Antibody Fv design against a Bifidobacterium tail assembly chaperone

The target is a tail assembly chaperone from Bifidobacterium, possibly a single domain of it: MAEPDYKPVEIQLDDTPDLPDVHLDVLGMKLDLPNLNSAELPLEVVQAVLLIKSKTVLDDTTAFQATSVFLAYFEHERPNFWAKLKTTDRPIAWINATVKAWAEQSGIDPKSVS

The starting Fv, with heavy chain (HC) and light chain (LC) each numbered sequentially: VH: EVQLQESGPSLVKPSQTLSLTCSVTGDSVTRGLWSWIRKFPGNKLEYMGYIDSDGDTYYHPSLKSRISITRDTSKNQYYLQLNSVTTEDTATYYCASEITGVWGAGTTVTVSS VL: DIVLTQSPATLSVTPGDSVSLSCRASQSVDELVHWYQQKSHESPRLLIKYARILMSGIPSRFSGSGSGTDFTLSINSVETEDFGMYFCQQFNKTPYTFGGGTKLEIK

In silico complex, binder last:
Amino acid sequence: MAEPDYKPVEIQLDDTPDLPDVHLDVLGMKLDLPNLNSAELPLEVVQAVLLIKSKTVLDDTTAFQATSVFLAYFEHERPNFWAKLKTTDRPIAWINATVKAWAEQSGIDPKSVS
Amino acid sequence: EVQLQESGPSLVKPSQTLSLTCSVTGDSVTRGLWSWIRKFPGNKLEYMGYIDSDGDTYYHPSLKSRISITRDTSKNQYYLQLNSVTTEDTATYYCASEITGVWGAGTTVTVSS
Amino acid sequence: DIVLTQSPATLSVTPGDSVSLSCRASQSVDELVHWYQQKSHESPRLLIKYARILMSGIPSRFSGSGSGTDFTLSINSVETEDFGMYFCQQFNKTPYTFGGGTKLEIK
Repeated sequence: MAEPDYKPVEIQLDDTPDLPDVHLDVLGMKLDLPNLNSAELPLEVVQAVLLIKSKTVLDDTTAFQATSVFLAYFEHERPNFWAKLKTTDRPIAWINATVKAWAEQSGIDPKSVS
Repeated sequence: EVQLQESGPSLVKPSQTLSLTCSVTGDSVTRGLWSWIRKFPGNKLEYMGYIDSDGDTYYHPSLKSRISITRDTSKNQYYLQLNSVTTEDTATYYCASEITGVWGAGTTVTVSS
Repeated sequence: DIVLTQSPATLSVTPGDSVSLSCRASQSVDELVHWYQQKSHESPRLLIKYARILMSGIPSRFSGSGSGTDFTLSINSVETEDFGMYFCQQFNKTPYTFGGGTKLEIK
């Protein structure tokens, strides 16, 4: 009664592609952001990007999910920008415009992000 | 791990100024958005105001004439000052980090002669 | 000012029941709603941000849904540690406001 032979899986830590960073000016703040195609983004952001890339037209559910993911990303990774964005009179419009510009400069077709 | 702790008097007389300190560890008060919230008897919550990374403030309109929120970045603290208090200002006062959603333990302030 | 109306005011349940708590806004707040839990003698604890994003460390029996004016916090199979007060908060427009709360208590 022999157990199966379990094979170890290994990774190469130096395989990350070198994609150009994105540089935006939003609400008078300079944002230096990783390329949206890069592997250094949090998994939730990668999932949102994959959903955006997989669809010709975003439905409302996907757009809501993407907006919330990017709000949470800026809250954690760019808190001073998030604070200025949250305190504007149109926070959803500003986040969607920021994500659109970020996607465009990353070489991604920016779907409608509400 | 960010932690917030309120400190100040538990009893203030009417017409005086209520002064509270929020001491922050695990994060900088120059980062994100820092708020004061109070909870009245009967579980009603009121958002009193905030101070942001640039030192810009927002105050609830009903408090604007008598509230001040300031900070001392060298001590990593921010402060609430509420002038001309009445018994209607009796509440539990909380400081909070908006970026983490973490609140302090709260401090109960009674306004009474 | 945007008024948040929470219902019911009190919800009496037996552990193991599944419940839904309602938060209704007087005008659209998009998805800019947070849910907090406050147990006796404790500070509020953020459960869900942006209507649906569960905070790290919060059990998966909690979930949030809604956008616009109608929001729901759901607890699947209530446990004894879940009893306490629940508040929604909007931050779409100043002044930021809280709901009046729902008390979840043991039957």

All structures and binding outcomes here are computed predictions, not measurements.

Step 1 swaps HC S53N in CDR-H2, where the serine rests against target N80. Predicted binding is essentially unchanged, and the starting design stays. The asparagine also lies against N80, while HC D54 loses its packing on target K84. Either small polar residue seems to serve here.

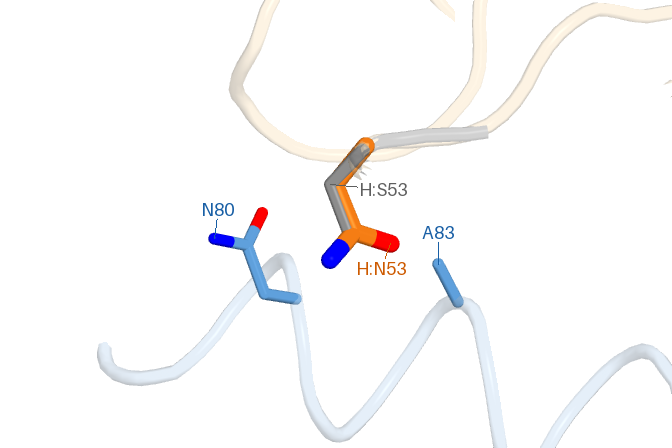
HC S53N beside target N80 and A83, with the old side chain in gray, the new one in orange and target residues in blue. Only one of the repeated predictions is pictured each time, with dashes for its possible hydrogen bonds; the text counts only contacts that most of the models share.

Step 2 makes HC D54G, also in CDR-H2. The aspartate lies against target K84 and forms a salt bridge with it. The variant is predicted to bind much worse and is dropped. It has no reliable modelled placement, so the reason is uncertain, but glycine gives up the charge pair and may also loosen the loop.

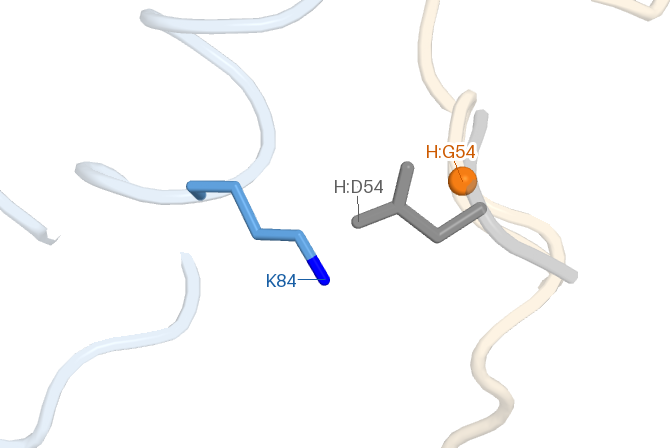
HC D54G near target K84, with the variant laid onto the earlier design's pose.

Step 3 tries LC E31F in CDR-L1, where the glutamate only grazes target F64, T67, S68 and I92. The modelled interface improves, and this becomes the best design so far. The phenylalanine settles against all of those residues and target L71. This helical patch is largely nonpolar, so it probably suits a ring better than a carboxylate that is costly to take out of water.

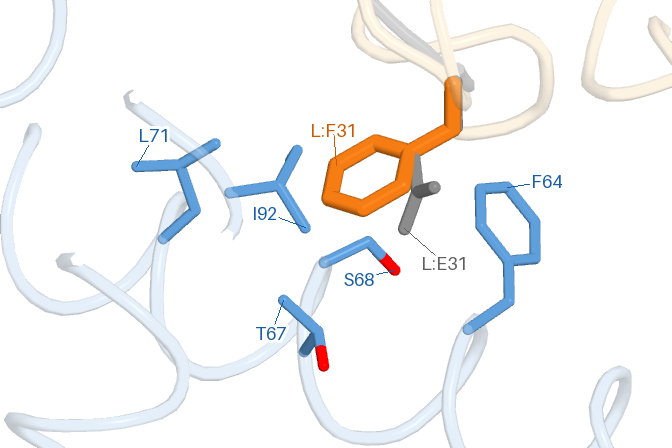
LC E31F with target F64, T67, S68, L71 and I92.

Step 4 replaces that ring, seated between target F64, T67, S68, L71 and I92, through LC F31K. The result is a large predicted loss, and F31 stays. No dependable pose emerges for the lysine variant. The likely explanation is that this greasy patch is a poor home for a charge of either sign.

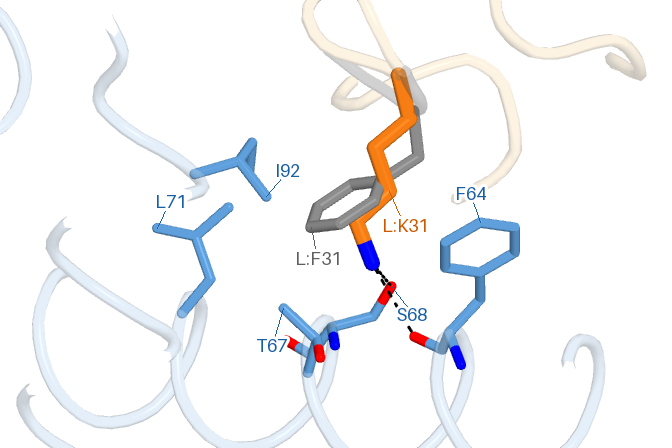
LC F31K with target F64, T67, S68, L71 and I92.

Step 5 returns to the aspartate paired with target K84, with HC D54Q. This is a poorer predicted binder than the best design so far and is set aside. Glutamine only brushes K84, and HC D52 loses its own salt bridge to that lysine, although HC S53 gains a hydrogen bond to target N80. Since glycine and glutamine are both neutral, the negative charge probably matters in this pose.

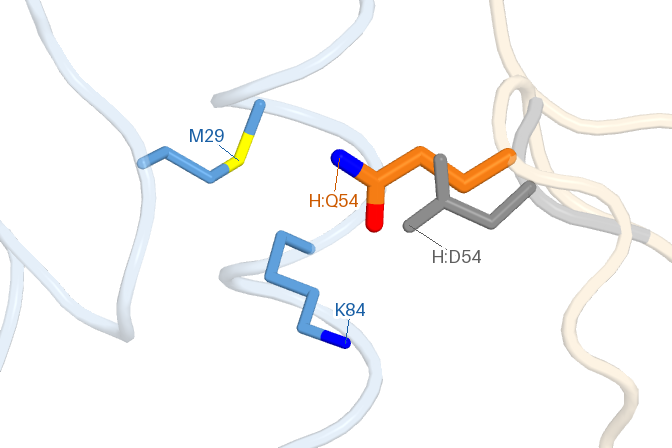
HC D54Q with target M29 and K84.

Step 6 swaps LC Y96N in CDR-L3, where the tyrosine makes only glancing contact with target K86 and T87. The variant is expected to be a much stronger binder and becomes the best design so far, carrying F31 with it. The asparagine hydrogen bonds to the backbone of K86, and the HC contacts rearrange. HC L33 trades target T87 for W82, HC Y50 reaches target A83, and HC D52 leaves its K84 salt bridge to lie against target N80, which loses its bond to HC G32. A short amide probably fits where the ring could not, letting the Fv seat differently.

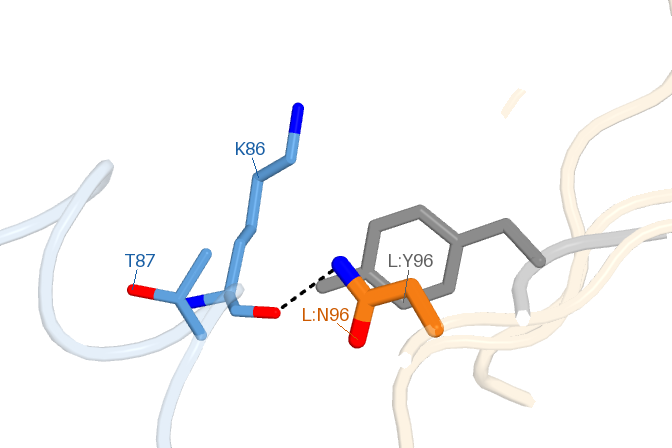
LC Y96N with target K86 and T87.

Step 7 makes HC D52S in CDR-H2, changing the aspartate now resting on target N80. The modelled interface deteriorates, so D52 is kept. Serine holds no lasting contact with the target. HC L33 leaves target W82 and HC Y50 leaves target A83, while some other contacts form. The shorter side chain may be unable to support the new seating.

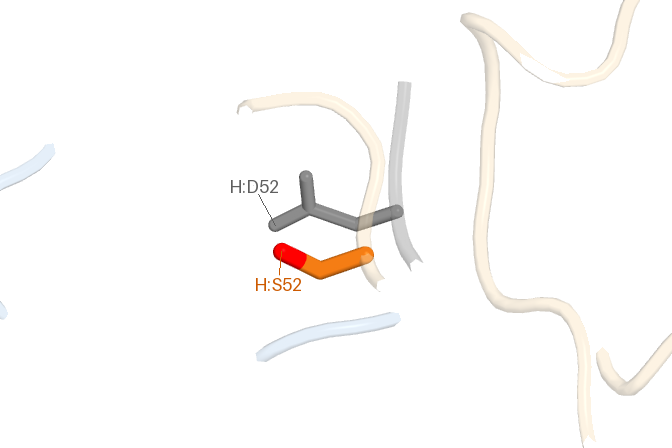
HC D52S, with the old binder laid onto the new pose and no target residue close enough to draw.

Step 8 tries LC R52F in CDR-L2, where the arginine lies against target F64. The variant is predicted to bind far worse and is discarded. The new ring misses F64 and only skims target S68. LC I53 also loses F64, and LC N92 and T94 lose their backbone hydrogen bonds to target loop residues R90 and D89. A rigid ring may be unable to follow the flexible arginine's path, shifting the whole LC.

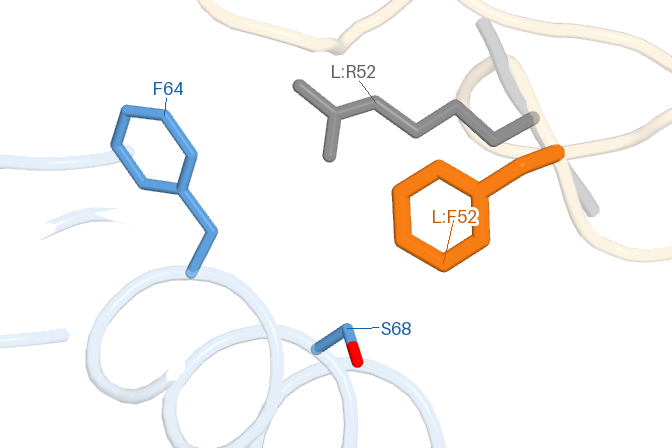
LC R52F with target F64 and S68.

Step 9 shortens a CDR-H3 residue that contacts target W82, with HC I99V. This brings a predicted loss, and the isoleucine remains. Valine touches target P79 instead, and the HC slips back toward its earlier contacts, with HC D52 bridging to target K84 again and HC L33 off W82. The extra carbon of isoleucine seems to help it reach the tryptophan.

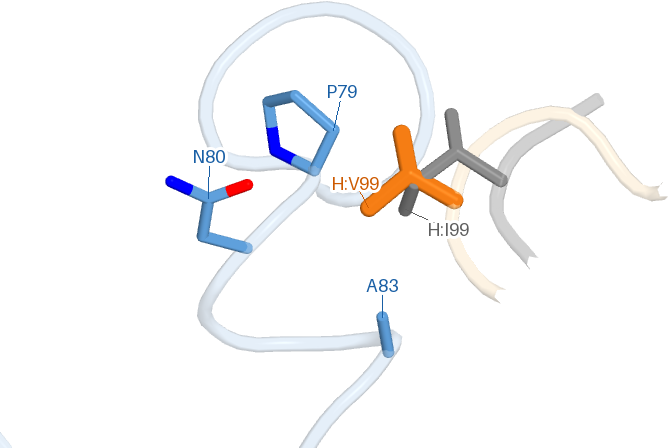
HC I99V with target P79, N80 and A83, the old binder laid onto the new pose.

Step 10 swaps LC F91L in CDR-L3, where the phenylalanine lies along target K86. The modelled interface deteriorates sharply, and the swap is dropped. Leucine makes only faint contact with target K86 and P91. LC N96 and T94 lose their hydrogen bonds, and LC I53 comes off target F64. Being nonpolar is apparently not enough, and the size and shape of phenylalanine probably position the loop.

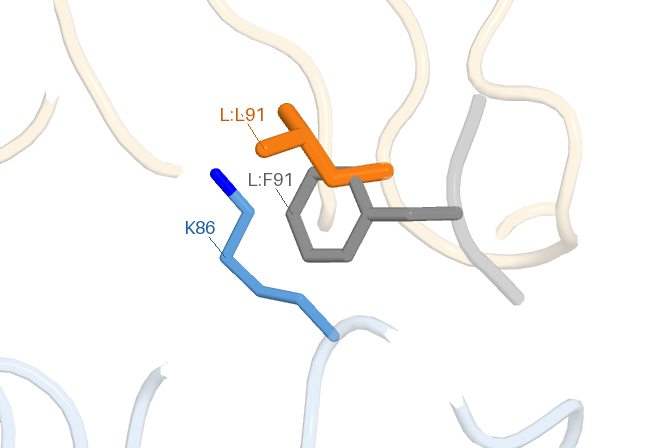
LC F91L with target K86.

Step 11 revisits the isoleucine on target W82 with HC I99Y. The variant is expected to be a weaker binder, so I99 stays. Tyrosine gives up W82 and just grazes target E75. Taken with the valine result, this suggests a space that fits isoleucine better than something smaller or bulkier.

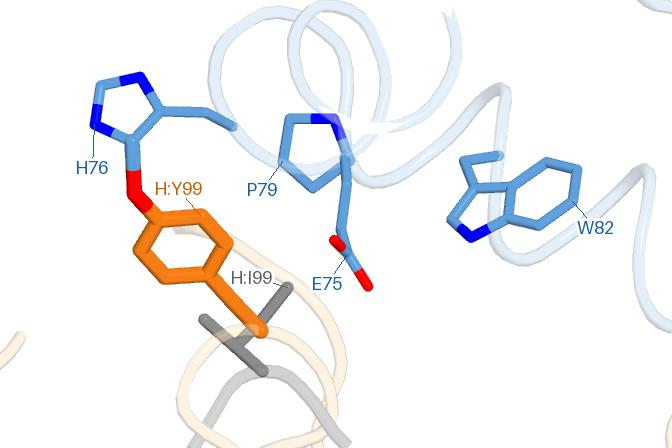
HC I99Y with target E75, H76, P79 and W82.

Step 12 adds a hydroxyl to the ring lying along target K86, with LC F91Y. It is a far poorer predicted binder and is not kept. The tyrosine contacts target W82 instead of K86. LC K49 and Y50 gain packing on target E75 and W82 respectively, but LC I53 loses target F64. There may be no room for the hydroxyl unless the ring moves.

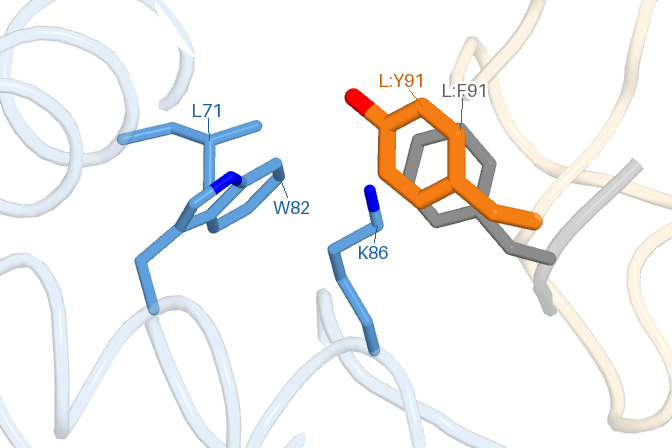
LC F91Y with target L71, W82 and K86.

Step 13 makes HC G32F in CDR-H1, where the glycine sits just within reach of target N80. The variant is predicted to bind worse, and glycine is retained. The ring does find contacts, on target H76 and P79, but HC I99 moves from target W82 to E75 and H76, and LC N96 loses its bond to the target K86 backbone. The added bulk seems to displace contacts worth more than those it brings.

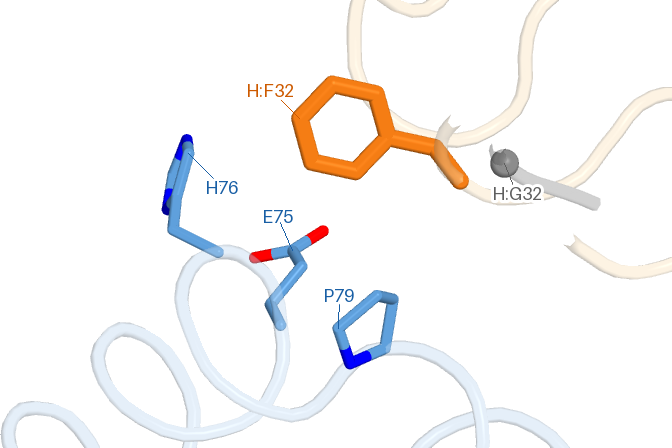
HC G32F with target E75, H76 and P79.

Step 14 tries LC F91Q, again changing the ring against target K86. A large predicted loss follows, and F91 stays. Glutamine hardly reaches K86, HC Y50 and Y58 both leave target T87, and LC Y50 loses its hydrogen bond to target W82. Leucine, tyrosine and glutamine all lose the close contact with K86, which points to a specific fit for phenylalanine.

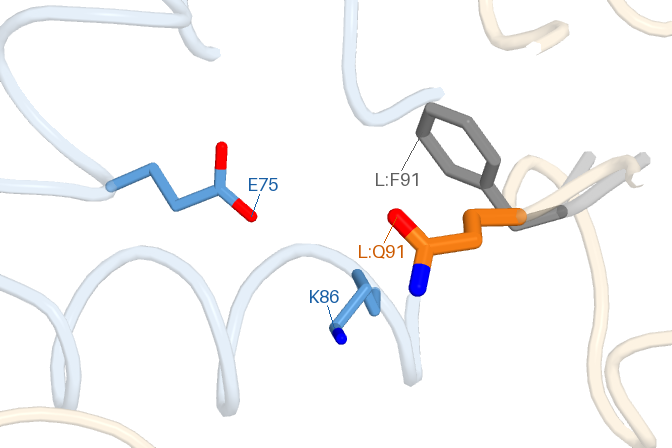
LC F91Q with target E75 and K86, the old binder laid onto the new pose.

Step 15 swaps HC Y58N in CDR-H2, where the tyrosine sits against target T87. The modelled interface deteriorates, so the tyrosine is kept. Asparagine still contacts T87, but the hydrogen bond from LC N96 to target K86 disappears. The larger ring may steady that bond indirectly, though the contacts do not show how.

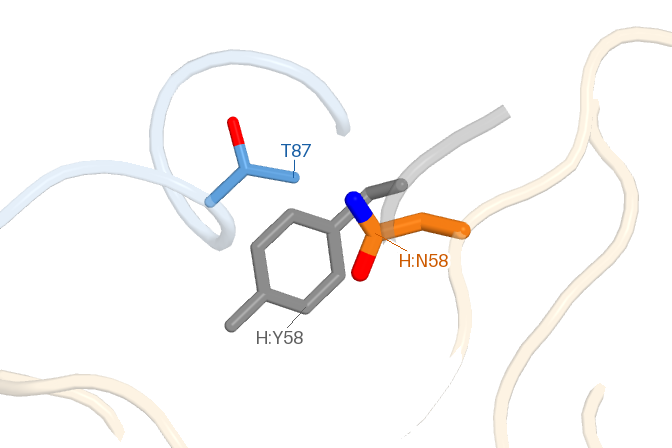
HC Y58N with target T87.

Step 16 makes LC F31N, replacing the ring that now covers target F64, T67, L71 and I92. The variant is expected to be a much weaker binder and is set aside. Asparagine only brushes target S68 and I92, and LC R52 and I53 both lose target F64. Removing charge is apparently not sufficient here, and the patch seems to need a broad nonpolar face.

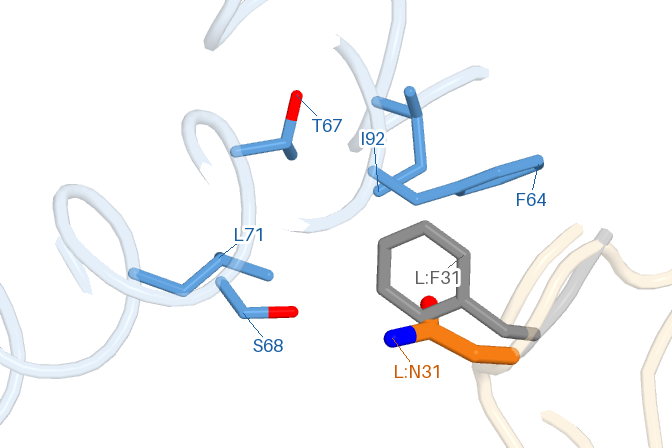
LC F31N with target F64, T67, S68, L71 and I92.

Step 17 tries LC N96F, changing the residue bonded to the backbone of target K86. This is a poorer predicted binder, and N96 remains. Phenylalanine cannot make that bond and, like the original tyrosine, only skims target K86 and T87. The HC largely returns to its earlier arrangement, which supports the idea that the small polar side chain allows the newer seating.

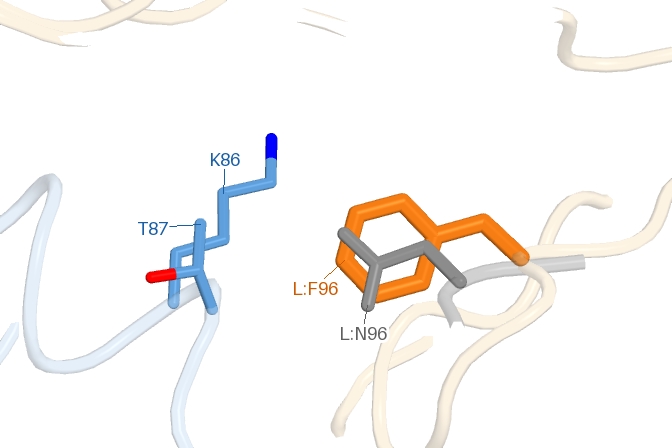
LC N96F with target K86 and T87.

Step 18 swaps LC I53A in CDR-L2, where the isoleucine contacts target F64. The variant is predicted to bind much worse and is dropped. Alanine keeps no consistent contact, and across the interface HC L33, Y50 and D52 lose target W82, A83 and N80 respectively. Nonpolar bulk on F64 probably anchors the orientation of the entire Fv.

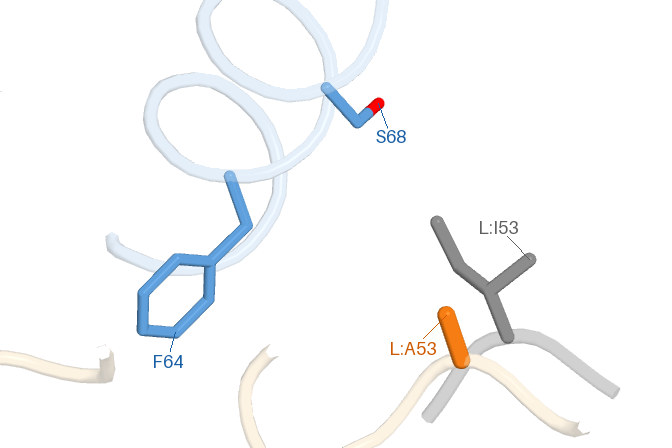
LC I53A with target F64 and S68.

The best design overall comes from step 6 and carries LC E31F and LC Y96N. It is expected to be a much stronger binder than the start, although its modelled interface is only moderately confident.

Its sequence is: VH: EVQLQESGPSLVKPSQTLSLTCSVTGDSVTRGLWSWIRKFPGNKLEYMGYIDSDGDTYYHPSLKSRISITRDTSKNQYYLQLNSVTTEDTATYYCASEITGVWGAGTTVTVSS VL: DIVLTQSPATLSVTPGDSVSLSCRASQSVDFLVHWYQQKSHESPRLLIKYARILMSGIPSRFSGSGSGTDFTLSINSVETEDFGMYFCQQFNKTPNTFGGGTKLEIK

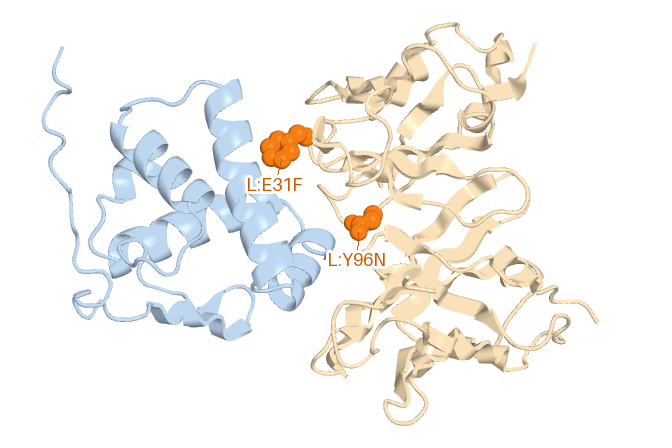
The final complex, with the target in pale blue, the binder in pale orange and the side chains changed from the start as orange spheres.

Against this target, the predictions favor nonpolar cover for the helical patch of F64, T67, L71 and I92. Phenylalanine at LC 31 supplies it, with LC I53 and the long side chain of LC R52 on target F64. Around target K86 they favor phenylalanine at LC 91 and a short hydrogen-bonding amide at LC 96. HC E98 pairs with that lysine in the model, and LC N92 and T94 bond to the adjacent target loop, though none of these was varied.

On the HC, the predictions favor isoleucine at 99 against target W82, tyrosine at 58 against target T87, and aspartates at 52 and 54, which end up beside target N80. HC 53 accepts serine or asparagine. They disfavor charged or small polar residues at LC 31, rings at LC 52, LC 96, HC 32 and HC 99, trimming LC I53 or HC I99, and even close substitutes for LC F91. An extra local contact is no guarantee of a predicted gain when the swap disturbs contacts elsewhere.